A nanobody against a DUF4258 domain-containing protein

A tryptophan on a helix near the target's C-terminus was the landmark of this site, flanked by hydrophobic side chains and a series of basic residues. The target was a DUF4258 domain-containing protein, and the binder was a 118-residue nanobody, numbered here sequentially rather than by an antibody scheme. All structures and binding effects described were computed, and none was measured.

Target sequence: MIVESIRLRRKIKEKIETKHSITLIEIEKVLLENNPKFRKAKDCFIGMGLWKRHLTIFFNYNAKVKEAGIITAYPSSKWQIKLYKQMK

Starting nanobody: QVQLVQSGGGLVQAGGSLRLSCAASVRLDDLPFMGWYRQAPGKQRELVADINSDGSKMYADSGKGRFTISRDNAKNTVYLQMNRLKPEDTAVYYCHAESGTGSPPEAWGQGTQVTVSS

Here is the predicted structure of the unmutated complex.
Amino acid sequence: MIVESIRLRRKIKEKIETKHSITLIEIEKVLLENNPKFRKAKDCFIGMGLWKRHLTIFFNYNAKVKEAGIITAYPSSKWQIKLYKQMK
Amino acid sequence: QVQLVQSGGGLVQAGGSLRLSCAASVRLDDLPFMGWYRQAPGKQRELVADINSDGSKMYADSGKGRFTISRDNAKNTVYLQMNRLKPEDTAVYYCHAESGTGSPPEAWGQGTQVTVSS
């Protein structure tokens, strides 16, 4: 999976900035640039990666335009980081 | 709140096999992170195996080729089949799940002792 752009709606942006101090720049750095690892969830995708801190990002993927529509994002748990390190 | 109930484990001679079970209180499809960890005395808890919502599997090197993770969605249960057990596999084994968006963000099983005698 390759992510080329991020869609971050205002309501979701405000929620994740208020709750976790996560910005669009952090999401972009993780998903577009810093070798993210992806997995499928029930109705969405999960991206994980490290820029300044390790993030777990839930998103809808539009494969036609390679766009990630952000659902939520938060700092990864230590167990998600251990999982990430084992993924290839 | 997700609850995880483990069964299986015990004492076995080297070369033997055990199967661990972990029953979830919710549908497995609602758990984007589900897997097995272990903790030996004096060591940190480490990943053993993970199973994704789509059924894809991942194994830590310590159990690769000997351990198999699987799931039964009808029973909301995840299994760890451990074959060709070694004394180095002696640890407390925990199943673990994270909803990713729920509260609390993670759940652990109660743990089961696996002891492999030489």
């Amino acid at each position: 999976m390759i992510v080329e752009s991020i869609r971050l709606r205002r309501k979701i942006k405000e929620k994740i900035e208020t709750k976790h101090s996560i910005t669009l720049i952090e999401i972009e750095k993780v998903l577009l640039e810093n070798n993210p690892k992806f997995r499928k969830a029930k109705d969405c995708f999960i991206g994980m990666g490290l820029w300044k801190r390790h993030l777990t990002i839930f998103f809808n993927y539009n494969a036609k335009v390679k766009e990630a529509g952000i659902i939520t994002a938060y700092p990864s748990s230590k167990w998600q980081i251990k999982l990430y390190k084992q993924m290839k | 709140q997700v609850q995880l109930v483990q069964s299986g484990g015990g004492l076995v001679q080297a070369g033997g096999s055990l199967r661990l079970s972990c029953a979830a209180s919710v549908r497995l499809d609602d758990l984007p992170f589900m897997g097995w960890y272990r903790q030996a005395p004096g060591k940190q808890r480490e990943l053993v195996a993970d199973i994704n919502s789509d059924g894809s599997k991942m194994y830590a090197d310590s159990g690769k080729g000997r351990f198999t993770i699987s799931r039964d969605n009808a029973k909301n249960t995840v299994y760890l089949q451990m074959n060709r057990l070694k004394p180095e596999d002696t640890a407390v084994y925990y199943c673990h799940a994270e909803s990713g968006t729920g509260s609390p963000p993670e759940a652990w099983g109660q743990g089961t002792q696996v002891t492999v005698s030489s």

In the starting model, the binder's Tyr37, Arg45, His96, Glu106 and Trp108 surrounded that tryptophan, Trp79. The binder's Asp50 and Asp30 formed salt bridges with target Arg39 and Lys42, respectively. Each variant was compared with the parent sequence, meaning the best design up to that point, and all mutations were in the binder.

Phe33Tyr changed a CDR1 ring that lay against target Arg39, Ile46, Met48, Gln80 and Leu83. The mutant looked like a large step backward in predicted binding, and no reliable complex emerged. The added hydroxyl probably had neither room nor a partner in this largely hydrophobic pocket.

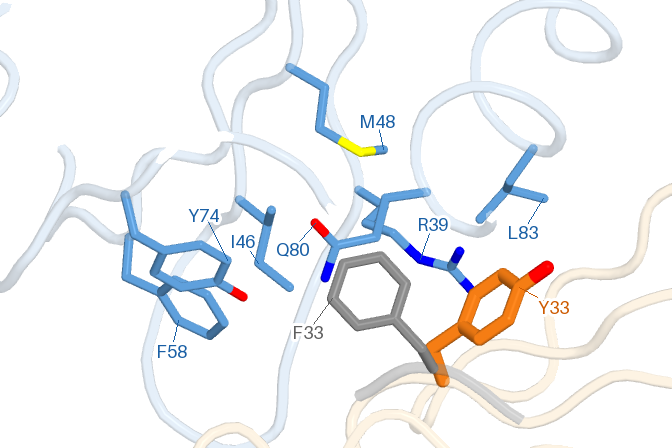
Phe33Tyr is overlaid on the parent's pose near target Ile46, Met48 and Leu83, with the old side chain gray, the new one orange and target residues blue. Each close-up shows one of several predicted models, with close polar atoms joined by dashes; the description keeps to bonds found in a majority of the models.

Pro32Tyr, Ser53Leu and Gly100Leu came together. Pro32 had rested on target Ile46 and Phe58, Ser53 on Ala41, and the Gly100 backbone had hydrogen-bonded to Tyr74. Relative to the parent, predicted binding deteriorated sharply, with no convincing placement. Three larger side chains may have crowded the interface, but none could be singled out.

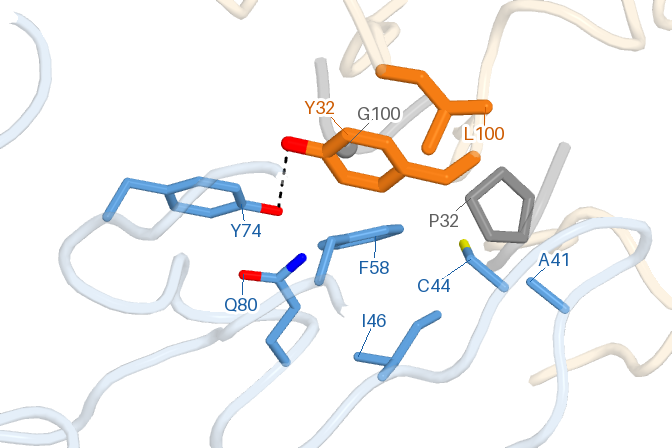
Pro32Tyr and Gly100Leu are shown with target Ile46, Phe58 and Tyr74.

Thr101Asn altered a CDR3 residue that only grazed target Thr72. Introducing it left predicted binding essentially intact. Asn101 found no lasting partner, suggesting a peripheral position, although the binder's Asn52 gained a hydrogen bond to the target's Lys40 backbone. The parent was kept.

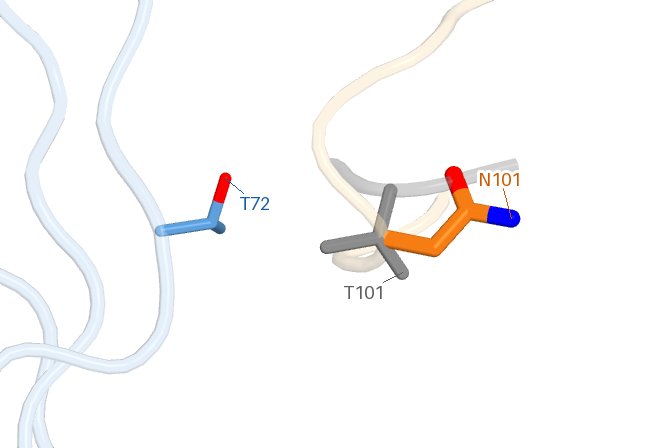
Thr101Asn is shown beside target Thr72.

Asp54Ser removed a CDR2 carboxylate that scarcely reached target Lys40. This looked like a major setback in the predictions. Ser54 hydrogen-bonded to the Lys40 backbone and touched Ala41, and its neighbors gained bonds too, while Pro32 lost target Ile46 and Asn52 lost its bond to Arg39. The contacts did not readily explain the drop; losing negative charge near the target's lysines may have mattered.

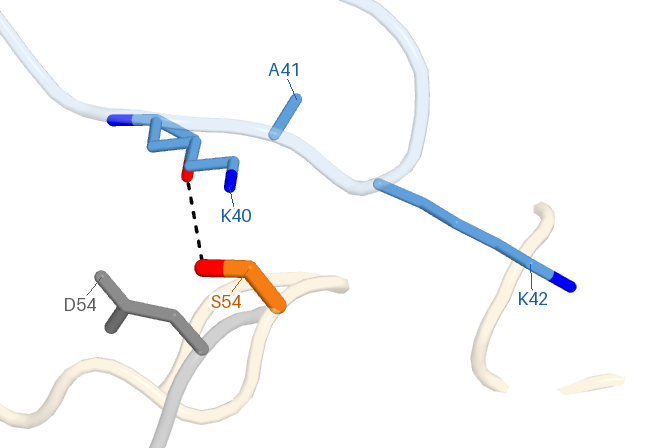
Asp54Ser is shown with target Lys40, Ala41 and Lys42.

Met58Phe replaced a CDR2 side chain lying on the target's helical Leu83 and Gln86 and adjacent Met87. Computed binding fell steeply, and the nanobody could not be placed with confidence. A rigid ring was probably too bulky there.

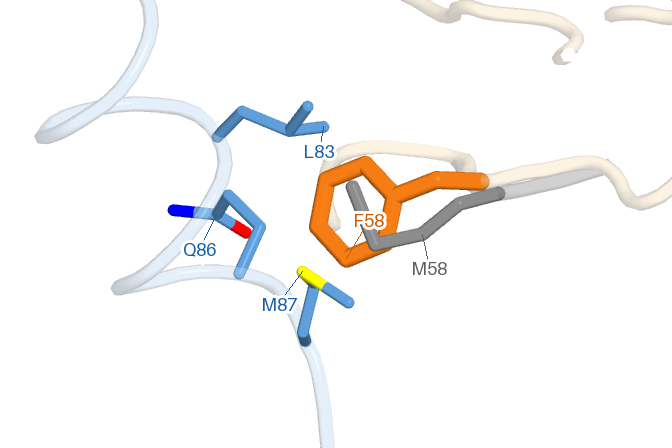
Met58Phe is overlaid on the parent's pose beside target Leu83, Gln86 and Met87.

Met58Val put a shorter, branched side chain against the same three target residues. Introducing it raised predicted binding, and this variant became the parent sequence. Valine kept all three contacts. The binder's Pro32 backbone gained a hydrogen bond to target Arg39, which lost its contact with Phe33 and its bond to Asn52; Asn52 bonded to the Lys40 backbone instead. A compact hydrophobe apparently let the surfaces settle better, despite bringing the binder's Lys64 near target Lys88.

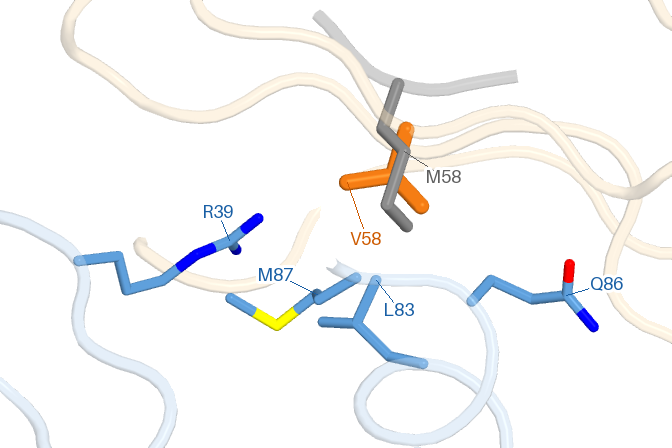
Met58Val is shown with target Arg39, Leu83, Gln86 and Met87.

Asp29Pro changed a CDR1 residue that brushed target Lys42. In the predictions it looked like a wash. Proline stayed just as marginal, and new contacts from the binder's Ser53 to target Ala41 and from Ala60 to Gln86 brought no evident benefit. It was not carried forward.

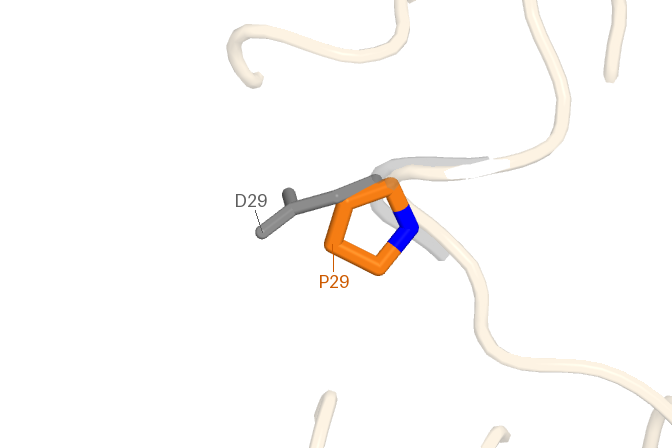
Asp29Pro is shown with no target residue close enough to draw.

Pro32Arg, Phe33Tyr and Glu106Arg were combined. Pro32 had engaged target Arg39 and Ile46, Phe33 had filled its pocket, and Glu106 had hydrogen-bonded to Trp79. Predicted binding deteriorated badly, leaving no credible pose. Tyr33 had been damaging alone, so the arginines could not be judged, though they plausibly suited this basic surface poorly.

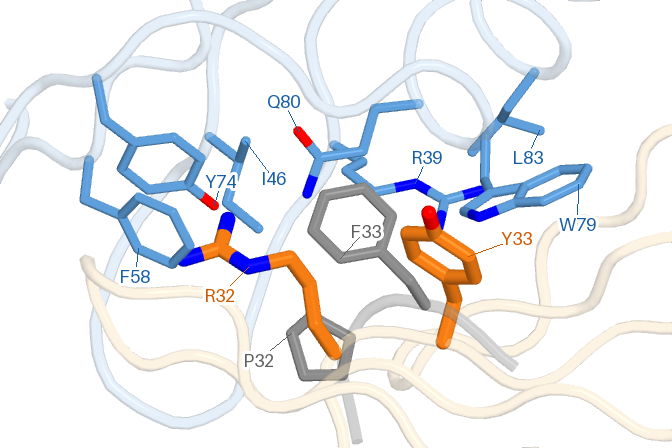
Phe33Tyr and Pro32Arg are overlaid on the parent's pose near target Arg39, Ile46 and Leu83.

Asp30Asn neutralized the CDR1 partner in the salt bridge to target Lys42. Predicted binding was left about where it had been, and the parent stayed. Asn30 hardly touched the lysine, but the binder's Arg27 was also no longer near it, so reduced repulsion may have offset the lost bridge.

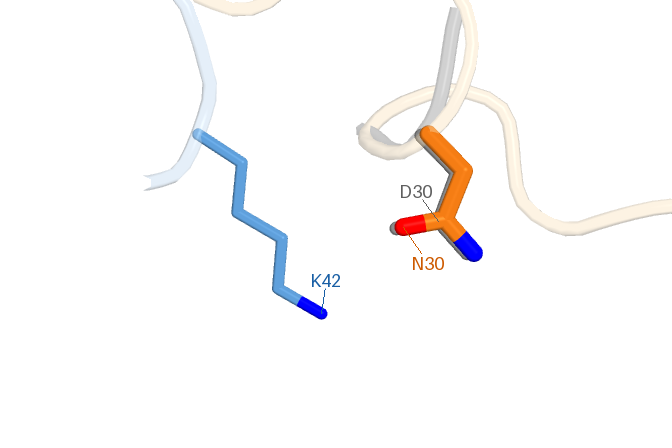
Asp30Asn is shown with target Lys42.

Asp30Ser, Gly102Asp and Ser103Pro changed that same bridging residue and two CDR3 residues with no steady partners. The mutant looked like an improvement in predicted binding, and all three mutations entered the parent sequence. Ser30 made no lasting contact. Asp102 formed a salt bridge and a backbone hydrogen bond with target Lys19, hydrogen-bonded to His20 and lay against Tyr74, while Pro103 skimmed Lys19. The binder's Pro104 reached target Tyr74, and Glu98 shifted its packing from Gln80 to Trp79. A new CDR3 anchor, perhaps stiffened by proline, was the likely reason, but the mutations were not tested separately.

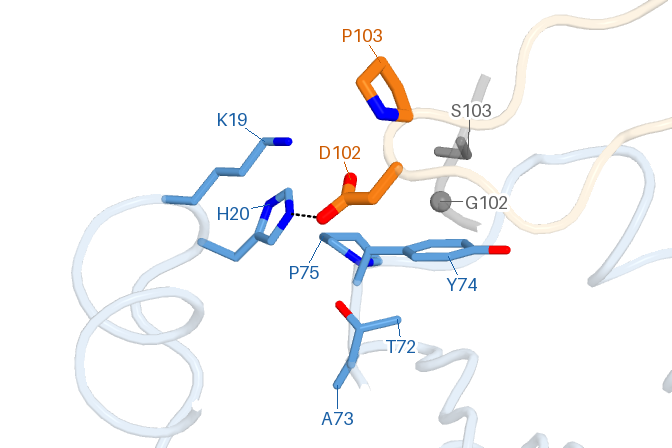
Gly102Asp and Ser103Pro are shown with target Lys19, His20 and Tyr74.

Ser53Phe enlarged a CDR2 residue in faint contact with target Lys40, Ala41 and Lys42. Computed binding persisted almost unchanged, and serine was retained. The ring rested on Ala41 and Lys42, probably too exposed to add much.

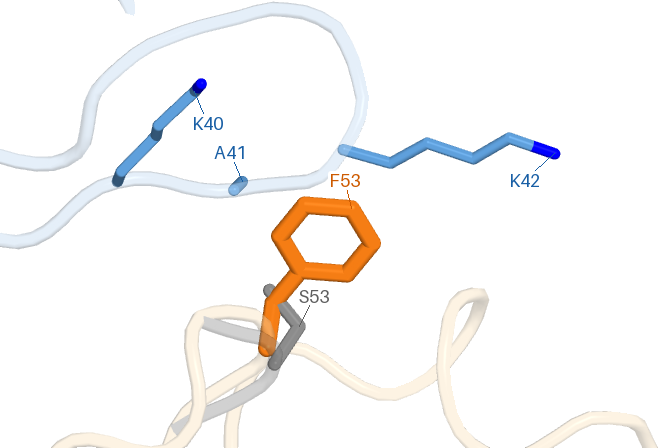
Ser53Phe is shown with target Lys40, Ala41 and Lys42.

Asn52Leu replaced a CDR2 amide that leaned on target Arg39 and hydrogen-bonded to the Lys40 backbone. Introducing it lowered predicted binding. Leucine touched both residues but could not make that bond, and the binder's Pro32 lost its bond to Arg39. This strand seemed to need a polar partner.

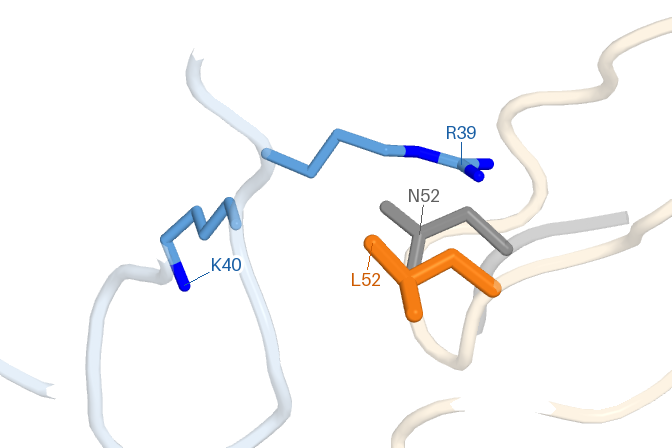
Asn52Leu is shown with target Arg39 and Lys40.

Asn52Trp put a large ring in place of the same amide. It too looked like a step backward in the predictions. Tryptophan kept only the packing on target Arg39, again suggesting that nonpolar surface could not replace the bond to Lys40.

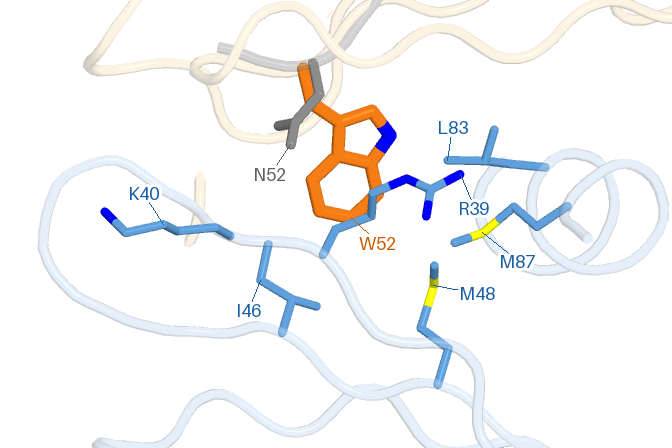
Asn52Trp is shown with target Arg39, Lys40, Ile46 and Met48.

Tyr59Arg altered a CDR2 residue at the fringe of target Gln86. Predicted binding held about level, so the parent stood. Arginine remained equally peripheral, and the binder's Lys64 was no longer close to target Lys88, with no apparent gain.

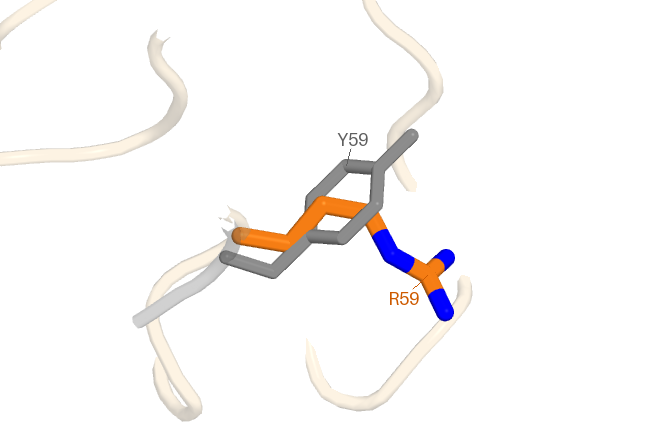
Tyr59Arg is shown with no target residue near enough to draw.

Asp54Tyr returned to the carboxylate just within reach of target Lys40. Introducing it weakened predicted binding. Tyrosine hydrogen-bonded to Lys40 and packed on it and Ala41, and further contacts appeared elsewhere. As with serine, added contacts accompanied a loss, pointing tentatively to the value of the charge.

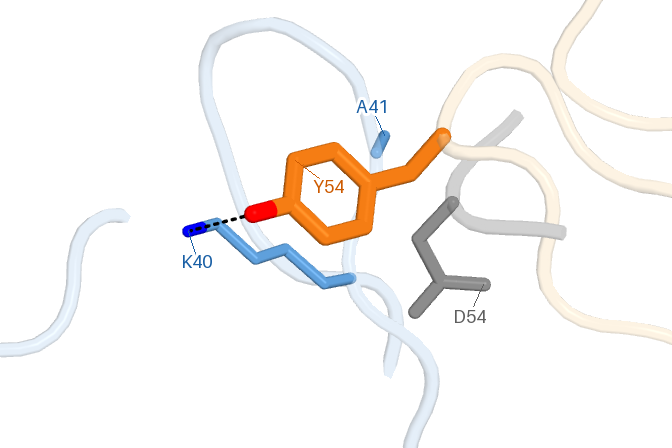
Asp54Tyr is shown with target Lys40 and Ala41.

Asp102Trp replaced the CDR3 residue engaging target Lys19, His20 and Tyr74. The mutant looked like a setback in computed binding. The indole lay against target His20, Tyr74 and Pro75, but the salt bridge and both hydrogen bonds were gone. Those polar links were probably worth more than the packing.

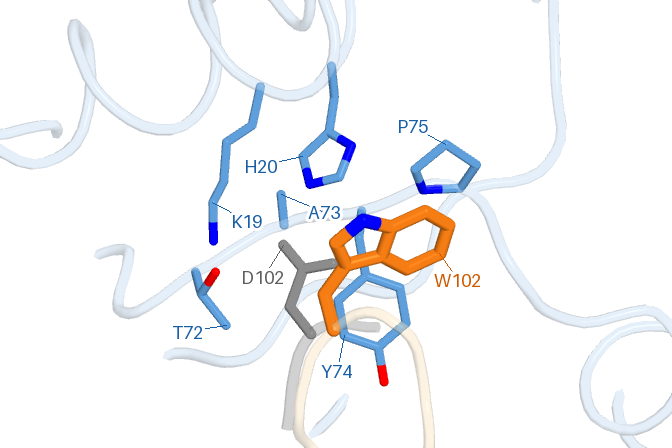
Asp102Trp is shown with target Lys19, His20, Tyr74 and Pro75.

Phe33Gly, Asp54Asn and Gly100Asp changed the pocket-filling ring and two residues that only brushed target Lys40 and Phe58, respectively. Predicted binding deteriorated greatly. Gly33 merely grazed target Arg39, Asn54 stayed marginal, and Asp100 packed on Phe58. The binder's Glu98 gained a salt bridge to Arg39, but Pro32 and Asn52 lost interactions with that arginine, and His96 left Trp79. The emptied pocket was a likely contributor, though not an isolated one.

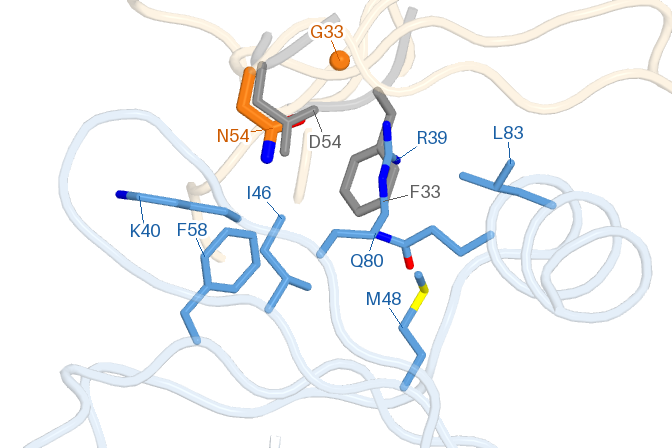
Phe33Gly and Asp54Asn are shown with target Arg39, Lys40, Ile46, Met48 and Leu83.

Phe33Leu, Asp50Ser and Gly100Phe altered the same ring, the aspartate that bridged to target Arg39 and touched Leu83, and the glycine near Phe58. Introducing them cut predicted binding severely, and no dependable pose remained. Poorer pocket filling, the missing carboxylate and added bulk could each have contributed.

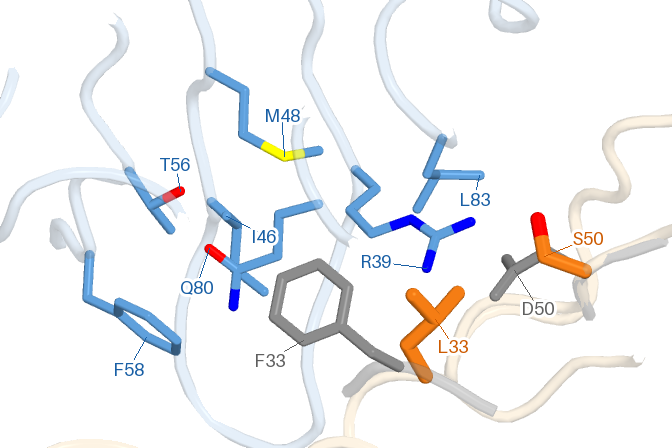
Phe33Leu and Asp50Ser are overlaid on the parent's pose near target Arg39, Ile46, Met48 and Leu83.

The best design carried Asp30Ser, Met58Val, Gly102Asp and Ser103Pro. It was predicted to bind far better than the starting nanobody, with a confidently modelled interface.

Final nanobody: QVQLVQSGGGLVQAGGSLRLSCAASVRLDSLPFMGWYRQAPGKQRELVADINSDGSKVYADSGKGRFTISRDNAKNTVYLQMNRLKPEDTAVYYCHAESGTDPPPEAWGQGTQVTVSS

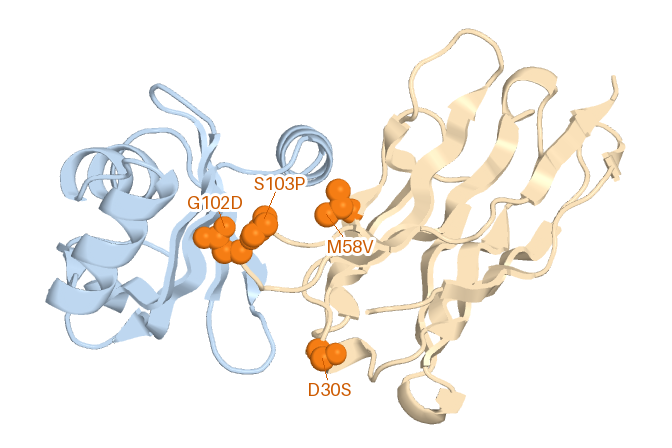
The final complex is shown with the target pale blue, the binder pale orange and side chains that differ from the start as orange spheres.

The predictions favored phenylalanine at binder position 33, against target Ile46, Met48, Gln80 and Leu83, and a compact hydrophobe at 58, against Leu83, Gln86 and Met87. They also favored polar partners for the basic patches: Asn52 for the target's Lys40 backbone, Asp54 nearby, and Asp102 for Lys19 and His20. The binder's residues around target Trp79 and its Asp50 bridge to Arg39 persisted in the final model, but were never probed singly.

Binder positions 29, 30, 53, 59 and 101 tolerated the single changes tried. The predictions argued against a hydroxyl on the ring at 33, an aromatic at 58, and trading the polar side chains at 52, 54 or 102 for hydrophobic bulk, even when it made new contacts.